Side-chain swaps in a nanobody designed against methylmalonyl-CoA mutase

The target is a methylmalonyl-CoA mutase protein from Nitrososphaerota.

Target sequence: MKQKAQTRNIKILVAKLGLDGHDRGALVLCRAFRDAGMEVIYSGLFATPERVAQIAEDEDVDAIAMSLLNGAHGTLFPRVVKALKKKKINDVLVVGGGVIPEIDHKDLIKAGVDHVFGPGTPLPTIIDHINTGVAKLRKI

Starting nanobody, numbered sequentially along the chain: QVQLQESGGGLVQAGGSLRLSCVASGRTSDLIAMVWFRQAPGKERKFVAAITPDGTEYAESVKGRFTISRDNAKNTVHLQMNSLKPEDTAVYYCHSVTRRGGEEYWGKGTQVTVSS

The two are predicted to dock like this:
């Protein structure tokens, strides 16, 4: 029975931010991540960035996947990063997705989001990016 | 392993009030929030109101008329519906999701009919 450090189950927080009452997409992510062998924590609807950071701290997550449908990503995603920094959490992969125009991706990366997925990104691609990103952080 | 059961629906005249209840049973300690949705005949399920750790949220169409509240001692959430309109006619569903796993649960629904 052999395990490498990179095969440890990833604990991921799926965060549904903002005043958007549509949770179907976030719940699809939860199911896909569970099916991929990750331990999933869900924020619930209408989570604030500060609540997301608090959950990430309380649960000691490896990654946060932020989901948003209604265009507030330019404000809310950077606030999650800021809240994590305020808590001195620097070992958590932070990724975002939803209906996010590609022109906004660079600004989110500059704000400290590790990766942004465009609409229609296949679930296996998202999972692969998360596995790779968490493995990188664990080596540091 | 969570069960949600709605009650309190019925027939009411426009301008009237109803109070819906949703009782949660089973492994309820892991539920994050309680959410009401409604579905009118031939339409999609639509968000109505939520009570979350961060507060309450309402759909614009019900603000000022509906109030969501929680009775933690009984694992019950209530939706007080005042100033009811024919447009509020729908099956009302209670919905919740677990913190761990993001597993969703739905009740069977309770019919609300508002006559003019």
């Amino acid at each position: 029975m052999k395990q490498k450090a990179q095969t440890r189950n990833i604990k991921i927080l799926v965060a549904k931010l903002g005043l958007d009452g549509h949770d179907r997409g976030a719940l699809v992510l939860c199911r896909a991540f569970r099916d991929a062998g990750m331990e999933v924590i869900y924020s619930g609807l209408f989570a604030t960035p500060e609540r997301v950071a608090q959950i990430a701290e309380d649960e000691d997550v490896d990654a946060i996947a932020m989901s948003l449908l209604n265009g507030a990503h330019g404000t809310l995603f950077p606030r999650v990063v800021k809240a994590l920094k305020k808590k001195k959490i620097n070992d958590v992969l932070v990724v975002g997705g939803g209906v996010i125009p590609e022109i906004d991706h660079k600004d989110l990366i500059k704000a400290g989001v590790d990766h942004v997925f465009g609409p229609g990104t296949p679930l296996p691609t998202i999972i692969d990016h998360i596995n790779t990103g968490v493995a990188k952080l664990r080596k540091i | 392993q969570v069960q949600l059961q709605e009650s309190g629906g019925g027939l009411v005249q426009a301008g009237g009030s109803l109070r819906l209840s949703c009782v949660a049973s089973g492994r309820t300690s892991d539920l994050i929030a309680m959410v009401w949705f409604r579905q009118a005949p031939g339409k999609e399920r639509k968000f109505v109101a939520a009570i979350t750790p961060d507060g309450t949220e309402y759909a614009e169409s019900v603000k000022g008329r509906f109030t969501i509240s929680r009775d933690n001692a009984k694992n019950t959430v209530h939706l007080q519906m005042n100033s009811l309109k024919p447009e509020d006619t729908a099956v009302y569903y209670c919905h919740s999701v677990t913190r761990r796993g993001g597993e969703e649960y739905w009740g069977k629904g309770t019919q609300v009919t508002v006559s003019s």

Every structure and effect described here comes from comparing computed models of the interface, and none is measured.

The first design swaps the binder's Asp54 to Asn and Arg99 to Gly. Asp54, in CDR2, forms a salt bridge with target Arg51, while Arg99, in CDR3, lies against target Ile41 and pairs its backbone with that of Tyr42. The predicted effect is strongly negative, and the starting nanobody remains the reference. The model finds no reliable placement for the binder. Lost charge pairing and a more flexible CDR3 are both plausible causes, but they cannot be separated here.

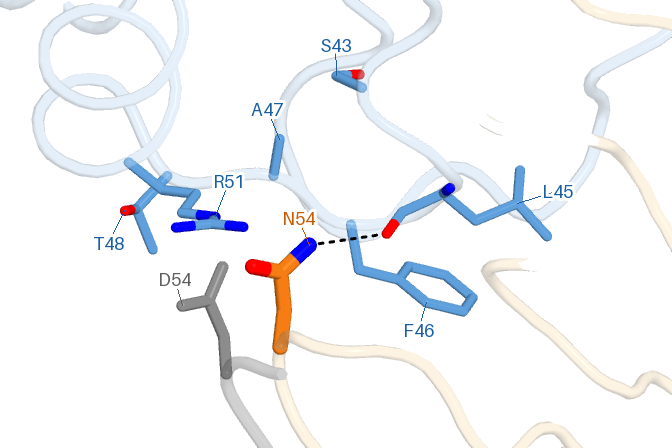
Asp54 to Asn, with the old side chain in gray, the new one in orange, and target residues including Phe46 and Arg51 in blue. Throughout, dashed lines are the polar contacts of just the one model drawn; only those that persist from model to model count as bonds in the text.

Swapping Asp54 to Thr alone replaces the partner of target Arg51 and leaves CDR3 intact. This design scores far below the reference. Again no dependable pose emerges, which suggests that the starting interface cannot afford a short, neutral side chain in place of that salt bridge.

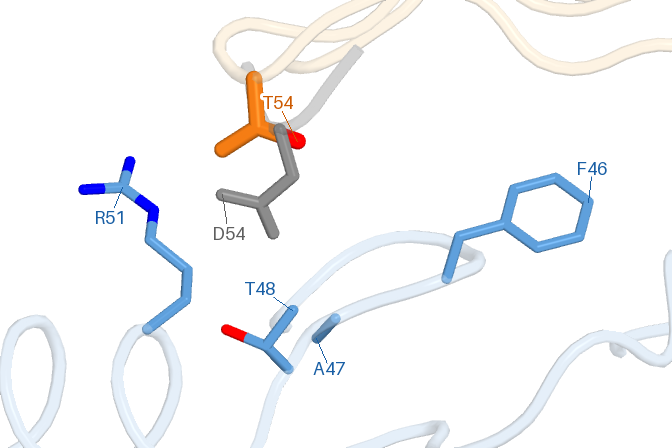
Asp54 to Thr, with target Phe46, Ala47, Thr48 and Arg51.

Glu57 to Asp shortens a CDR2 side chain that rests on target Phe46. The swap is predicted to be deleterious. Asp57 still touches the ring, but elsewhere binder His95 loses its hydrogen bond to target Asp23. Since the charge is unchanged, the reach of glutamate may matter.

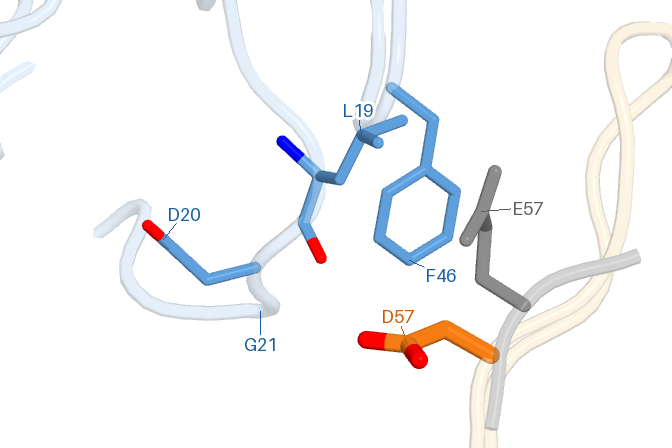
Glu57 to Asp, with target Leu19, Asp20, Gly21 and Phe46.

Ala33 to Glu alters a CDR1 residue that has no consistent contact with the target. The predicted effect is positive, and this design becomes the reference. Glu33 lies against target Tyr42 and Leu45, hydrogen bonding to the tyrosine and to the leucine's backbone, and binder Thr52 now meets Leu45 too. These gains apparently outweigh the contacts lost between binder Phe47 and target Phe46 and between binder His95 and target Asp23. Glutamate probably reaches polar groups that alanine leaves unused.

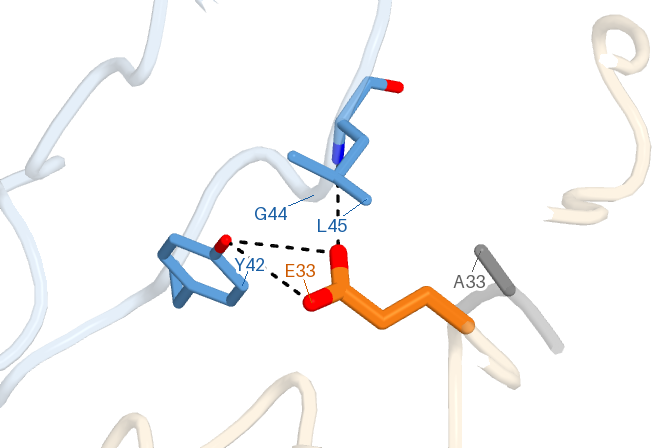
Ala33 to Glu, with target Tyr42, Gly44 and Leu45.

Ala50 to Leu enlarges a CDR2 residue that touches target Phe46. By the model, the result is much less likely to bind. Leu50 contacts both Leu45 and Phe46 of the target, but binder Thr52 loses Leu45, and Glu33 parts from target Tyr42. The added bulk seems to displace neighbors worth more than the new hydrophobic contact.

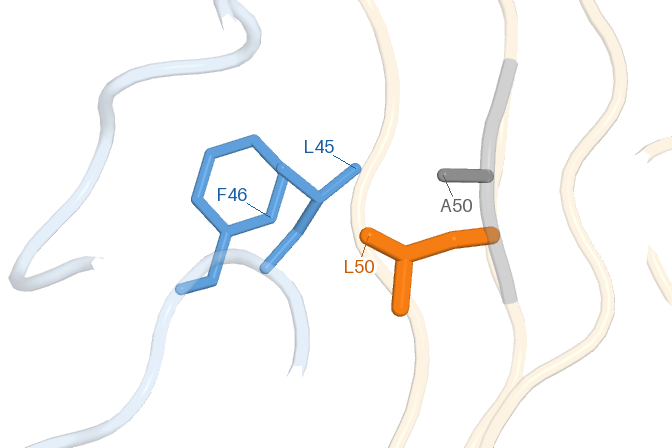
Ala50 to Leu, with target Leu45 and Phe46.

The next design combines Arg99 to Lys with Glu104 to Tyr in CDR3. Arg99 contacts target Ile41 and Tyr42 and sits near the like charge of Arg51, while Glu104 leans on target Leu27. Together the swaps are predicted to be neutral, and neither is kept. Lys99 retains the backbone pairing and gains a salt bridge to target Glu59, and Tyr104 still meets Leu27. Binder Arg100, however, loses its salt bridge to target Glu39, so gains and losses may cancel.

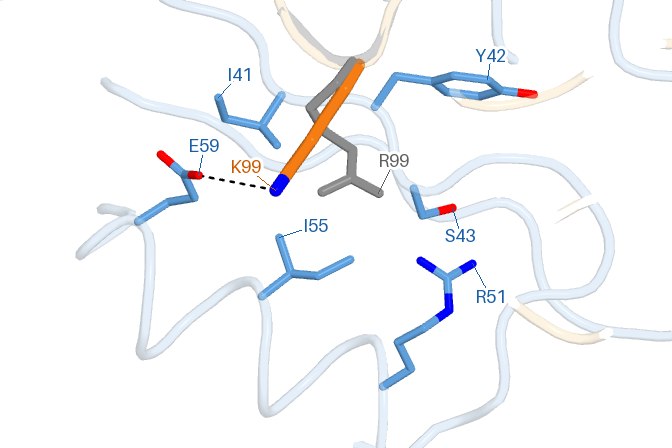
Arg99 to Lys, with target Ile41, Tyr42, Arg51 and Glu59.

Glu33 to Ser puts a small hydroxyl side chain in place of the carboxylate that bonds to target Tyr42 and Leu45. The design scores below the reference. Ser33 makes no lasting contact, and binder Thr52 comes away from Leu45. Serine thus behaves much as alanine does, implying that polarity without length is insufficient here.

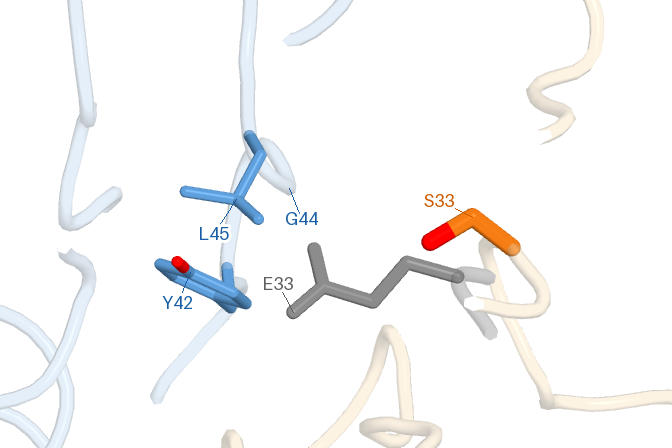
Glu33 to Ser, with target Tyr42, Gly44 and Leu45.

Glu57 to Tyr introduces a ring where the reference touches target Leu19 and Phe46. It is predicted to be harmful. Tyr57 keeps only the Phe46 contact, binder Ala50 loses its own contact with that ring, and Glu33 no longer bonds to target Tyr42. The larger side chain may shift how the binder sits on this loop.

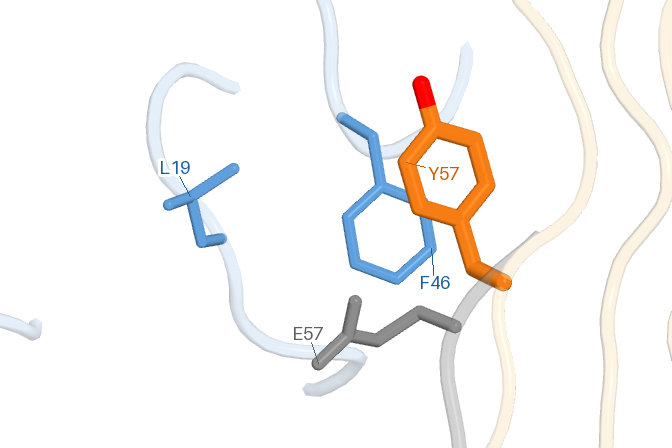
Glu57 to Tyr, with target Leu19 and Phe46.

Another design pairs Ile32 to Val with Arg99 to Tyr. Ile32, in CDR1, touches target Tyr42 and Gly44, and Arg99 runs along target Ile41 and Tyr42, close to Arg51. The pair is predicted to be beneficial, and both swaps join Glu33 in the reference. Val32 keeps the same partners. Tyr99 preserves the backbone pairing, spreads across target Ile41, Ile55 and Glu59, and hydrogen bonds to Glu59. A neutral ring with a polar tip plausibly suits this partly hydrophobic patch and relieves repulsion from Arg51, although the gain cannot be assigned to either swap alone.

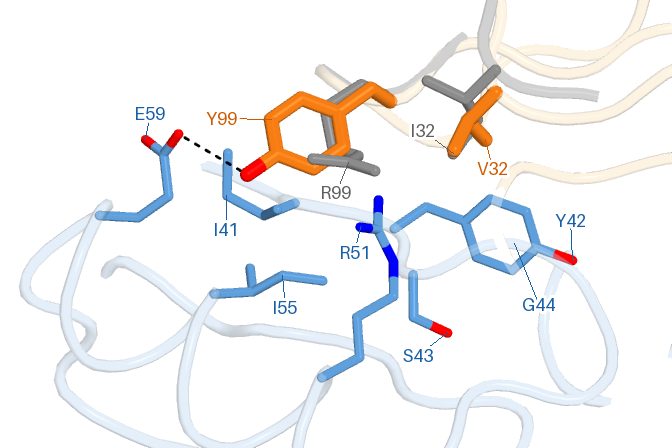
Arg99 to Tyr and Ile32 to Val, with target Ile41, Tyr42, Gly44, Ile55 and Glu59.

Tyr99 to Asn and Arg100 to Gln together replace that ring and its neighbor, which touches target Ile41 and forms a salt bridge with Glu59. The predicted effect is negative. Asn99 holds only hydrogen bonds to the backbone of target Tyr42, and Gln100 merely grazes the surface. Backbone pairing seems unable to make up for the combined loss of packing and charge attraction.

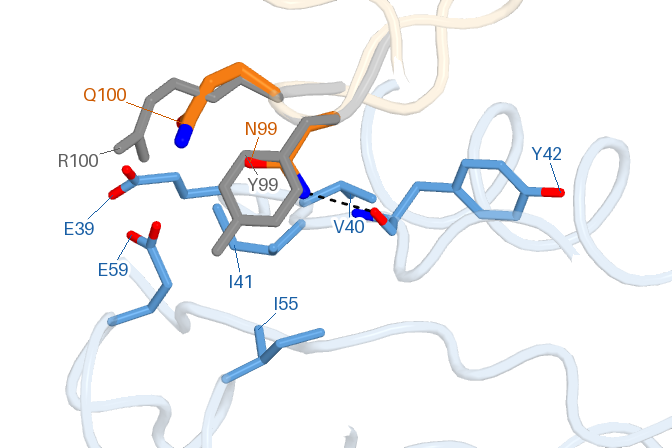
Tyr99 to Asn and Arg100 to Gln, with target Glu39, Ile41, Tyr42, Ile55 and Glu59.

Gly55 to Glu adds a side chain where CDR2 only brushes target Phe46. The design scores about level with the reference and is not carried forward. Glu55 settles against Phe46, while binder Asp54 loses both that ring and its salt bridge to target Arg51. One set of contacts appears to be traded for another.

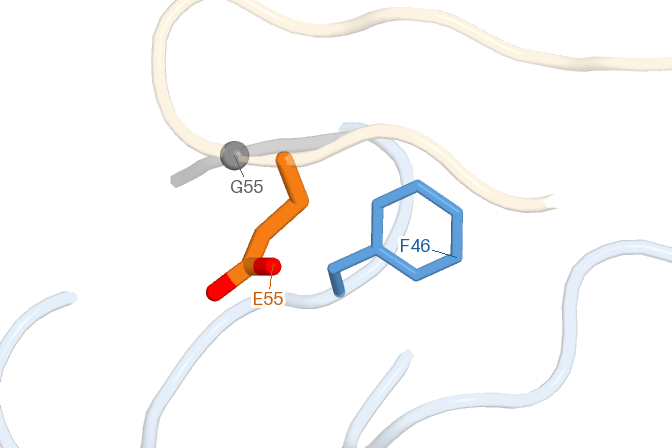
Gly55 to Glu, with target Phe46.

Asp54 to Tyr changes a residue that now touches target Phe46 as well as pairing with Arg51. The swap is predicted to be harmless but brings no gain, so Asp54 stays. Tyr54 lies along Arg51 and hydrogen bonds to it, which may compensate for the salt bridge. The reference has also changed since Asn and Thr were tried, and may now depend less on this position.

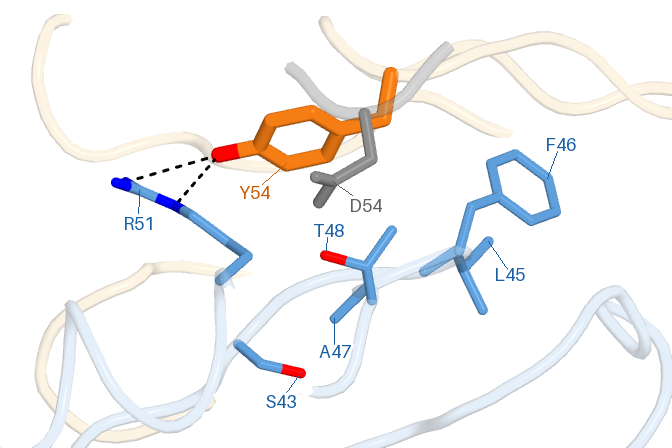
Asp54 to Tyr, with target Leu45, Phe46, Thr48 and Arg51.

Gly102 to Asp alters a CDR3 residue whose backbone hydrogen bonds to target Arg34. It is predicted to be severely deleterious. Despite its complementary charge, Asp102 hardly reaches Arg34 and the backbone bond disappears, while binder Glu33 also loses target Tyr42. Glycine probably permits a loop shape or close approach that aspartate cannot match.

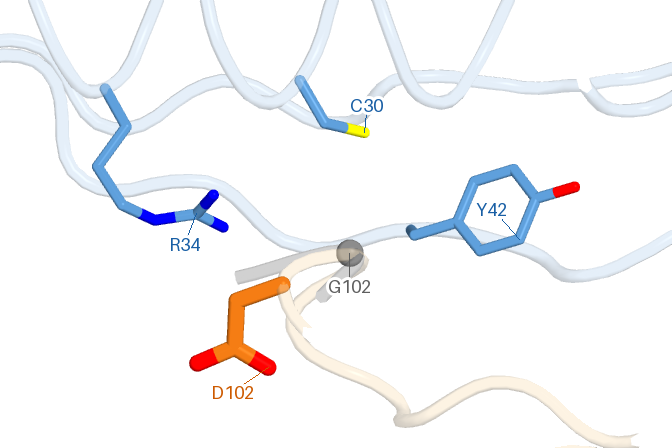
Gly102 to Asp, with target Cys30, Arg34 and Tyr42.

Pro53 to Arg is combined with Glu103 to Tyr. Pro53, in CDR2, has no stable target contact, and Glu103, in CDR3, rests against target Arg34. The design scores above the reference and replaces it. Arg53 lies against target Arg51 despite their like charges, Tyr103 keeps the Arg34 contact, and binder Arg100 comes near the positive charge of target Lys11. These contacts do not readily explain the gain. An aromatic ring can sit favorably against arginine, and removing proline may relax CDR2, but neither swap is tested alone.

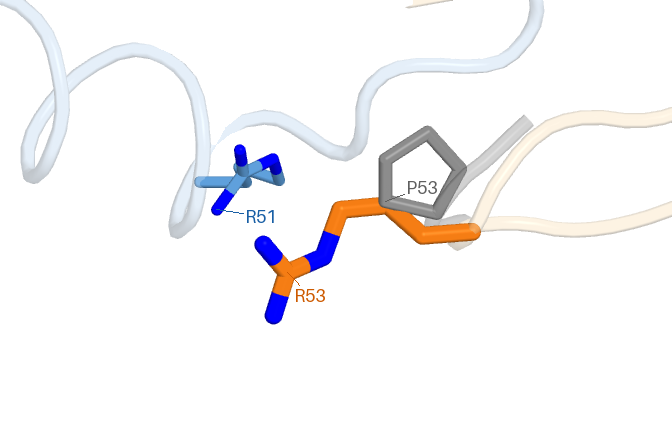
Pro53 to Arg, with target Arg51.

Glu57 to Leu is paired with Gly101 to Ile. Glu57 touches target Phe46, and the backbone of Gly101, in CDR3, bonds to target Arg34 and Val40. By the model, this design is less likely to bind. Those contacts all persist and Ile101 adds packing against Arg34, but binder Phe47 leaves target His22, and Glu33 approaches the like charge of target Asp23. A small shift of the binder may be responsible, arising from either swap or both.

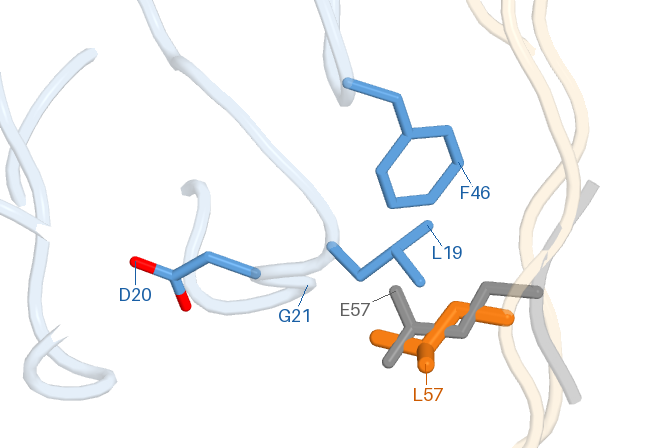
Glu57 to Leu, with target Leu19, Asp20, Gly21 and Phe46.

The best design overall carries Ile32 to Val, Ala33 to Glu, Pro53 to Arg, Arg99 to Tyr and Glu103 to Tyr. It scores far above the starting nanobody, and its interface is predicted with confidence.

Final sequence: QVQLQESGGGLVQAGGSLRLSCVASGRTSDLVEMVWFRQAPGKERKFVAAITRDGTEYAESVKGRFTISRDNAKNTVHLQMNSLKPEDTAVYYCHSVTYRGGYEYWGKGTQVTVSS

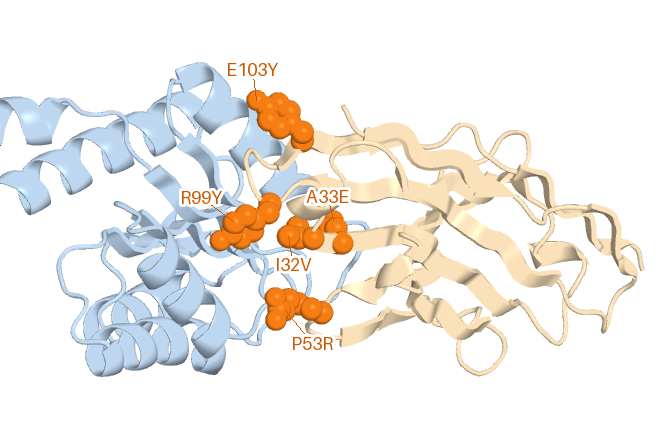
The whole final complex, with the target in pale blue, the binder in pale orange, and the side chains that differ from the start as orange spheres.

Against this target, the predictions favor a CDR3 whose backbone at positions 99 and 101 pairs with the target strand at Tyr42 and Val40. The preferred combination has Tyr99 covering target Ile41 and Ile55, Arg100 pairing with target Glu59, and Gly102 and Tyr103 beside target Arg34. In CDR1, next to a hydrophobic residue at 32, they favor glutamate at 33, long enough to bond to target Tyr42 and the Leu45 backbone. This is the only gain traced to a single swap.

Around target Phe46 and Arg51, the predictions favor a CDR2 with a small residue at 50, glutamate at 57, and aspartate or tyrosine at 54 to engage the arginine. They disfavor bulk at 50, short side chains at 33, short neutral ones at 54, aspartate at 102, and trimming 99 and 100 together. An added local contact tends not to pay when it comes with Glu33 losing its hold on target Tyr42.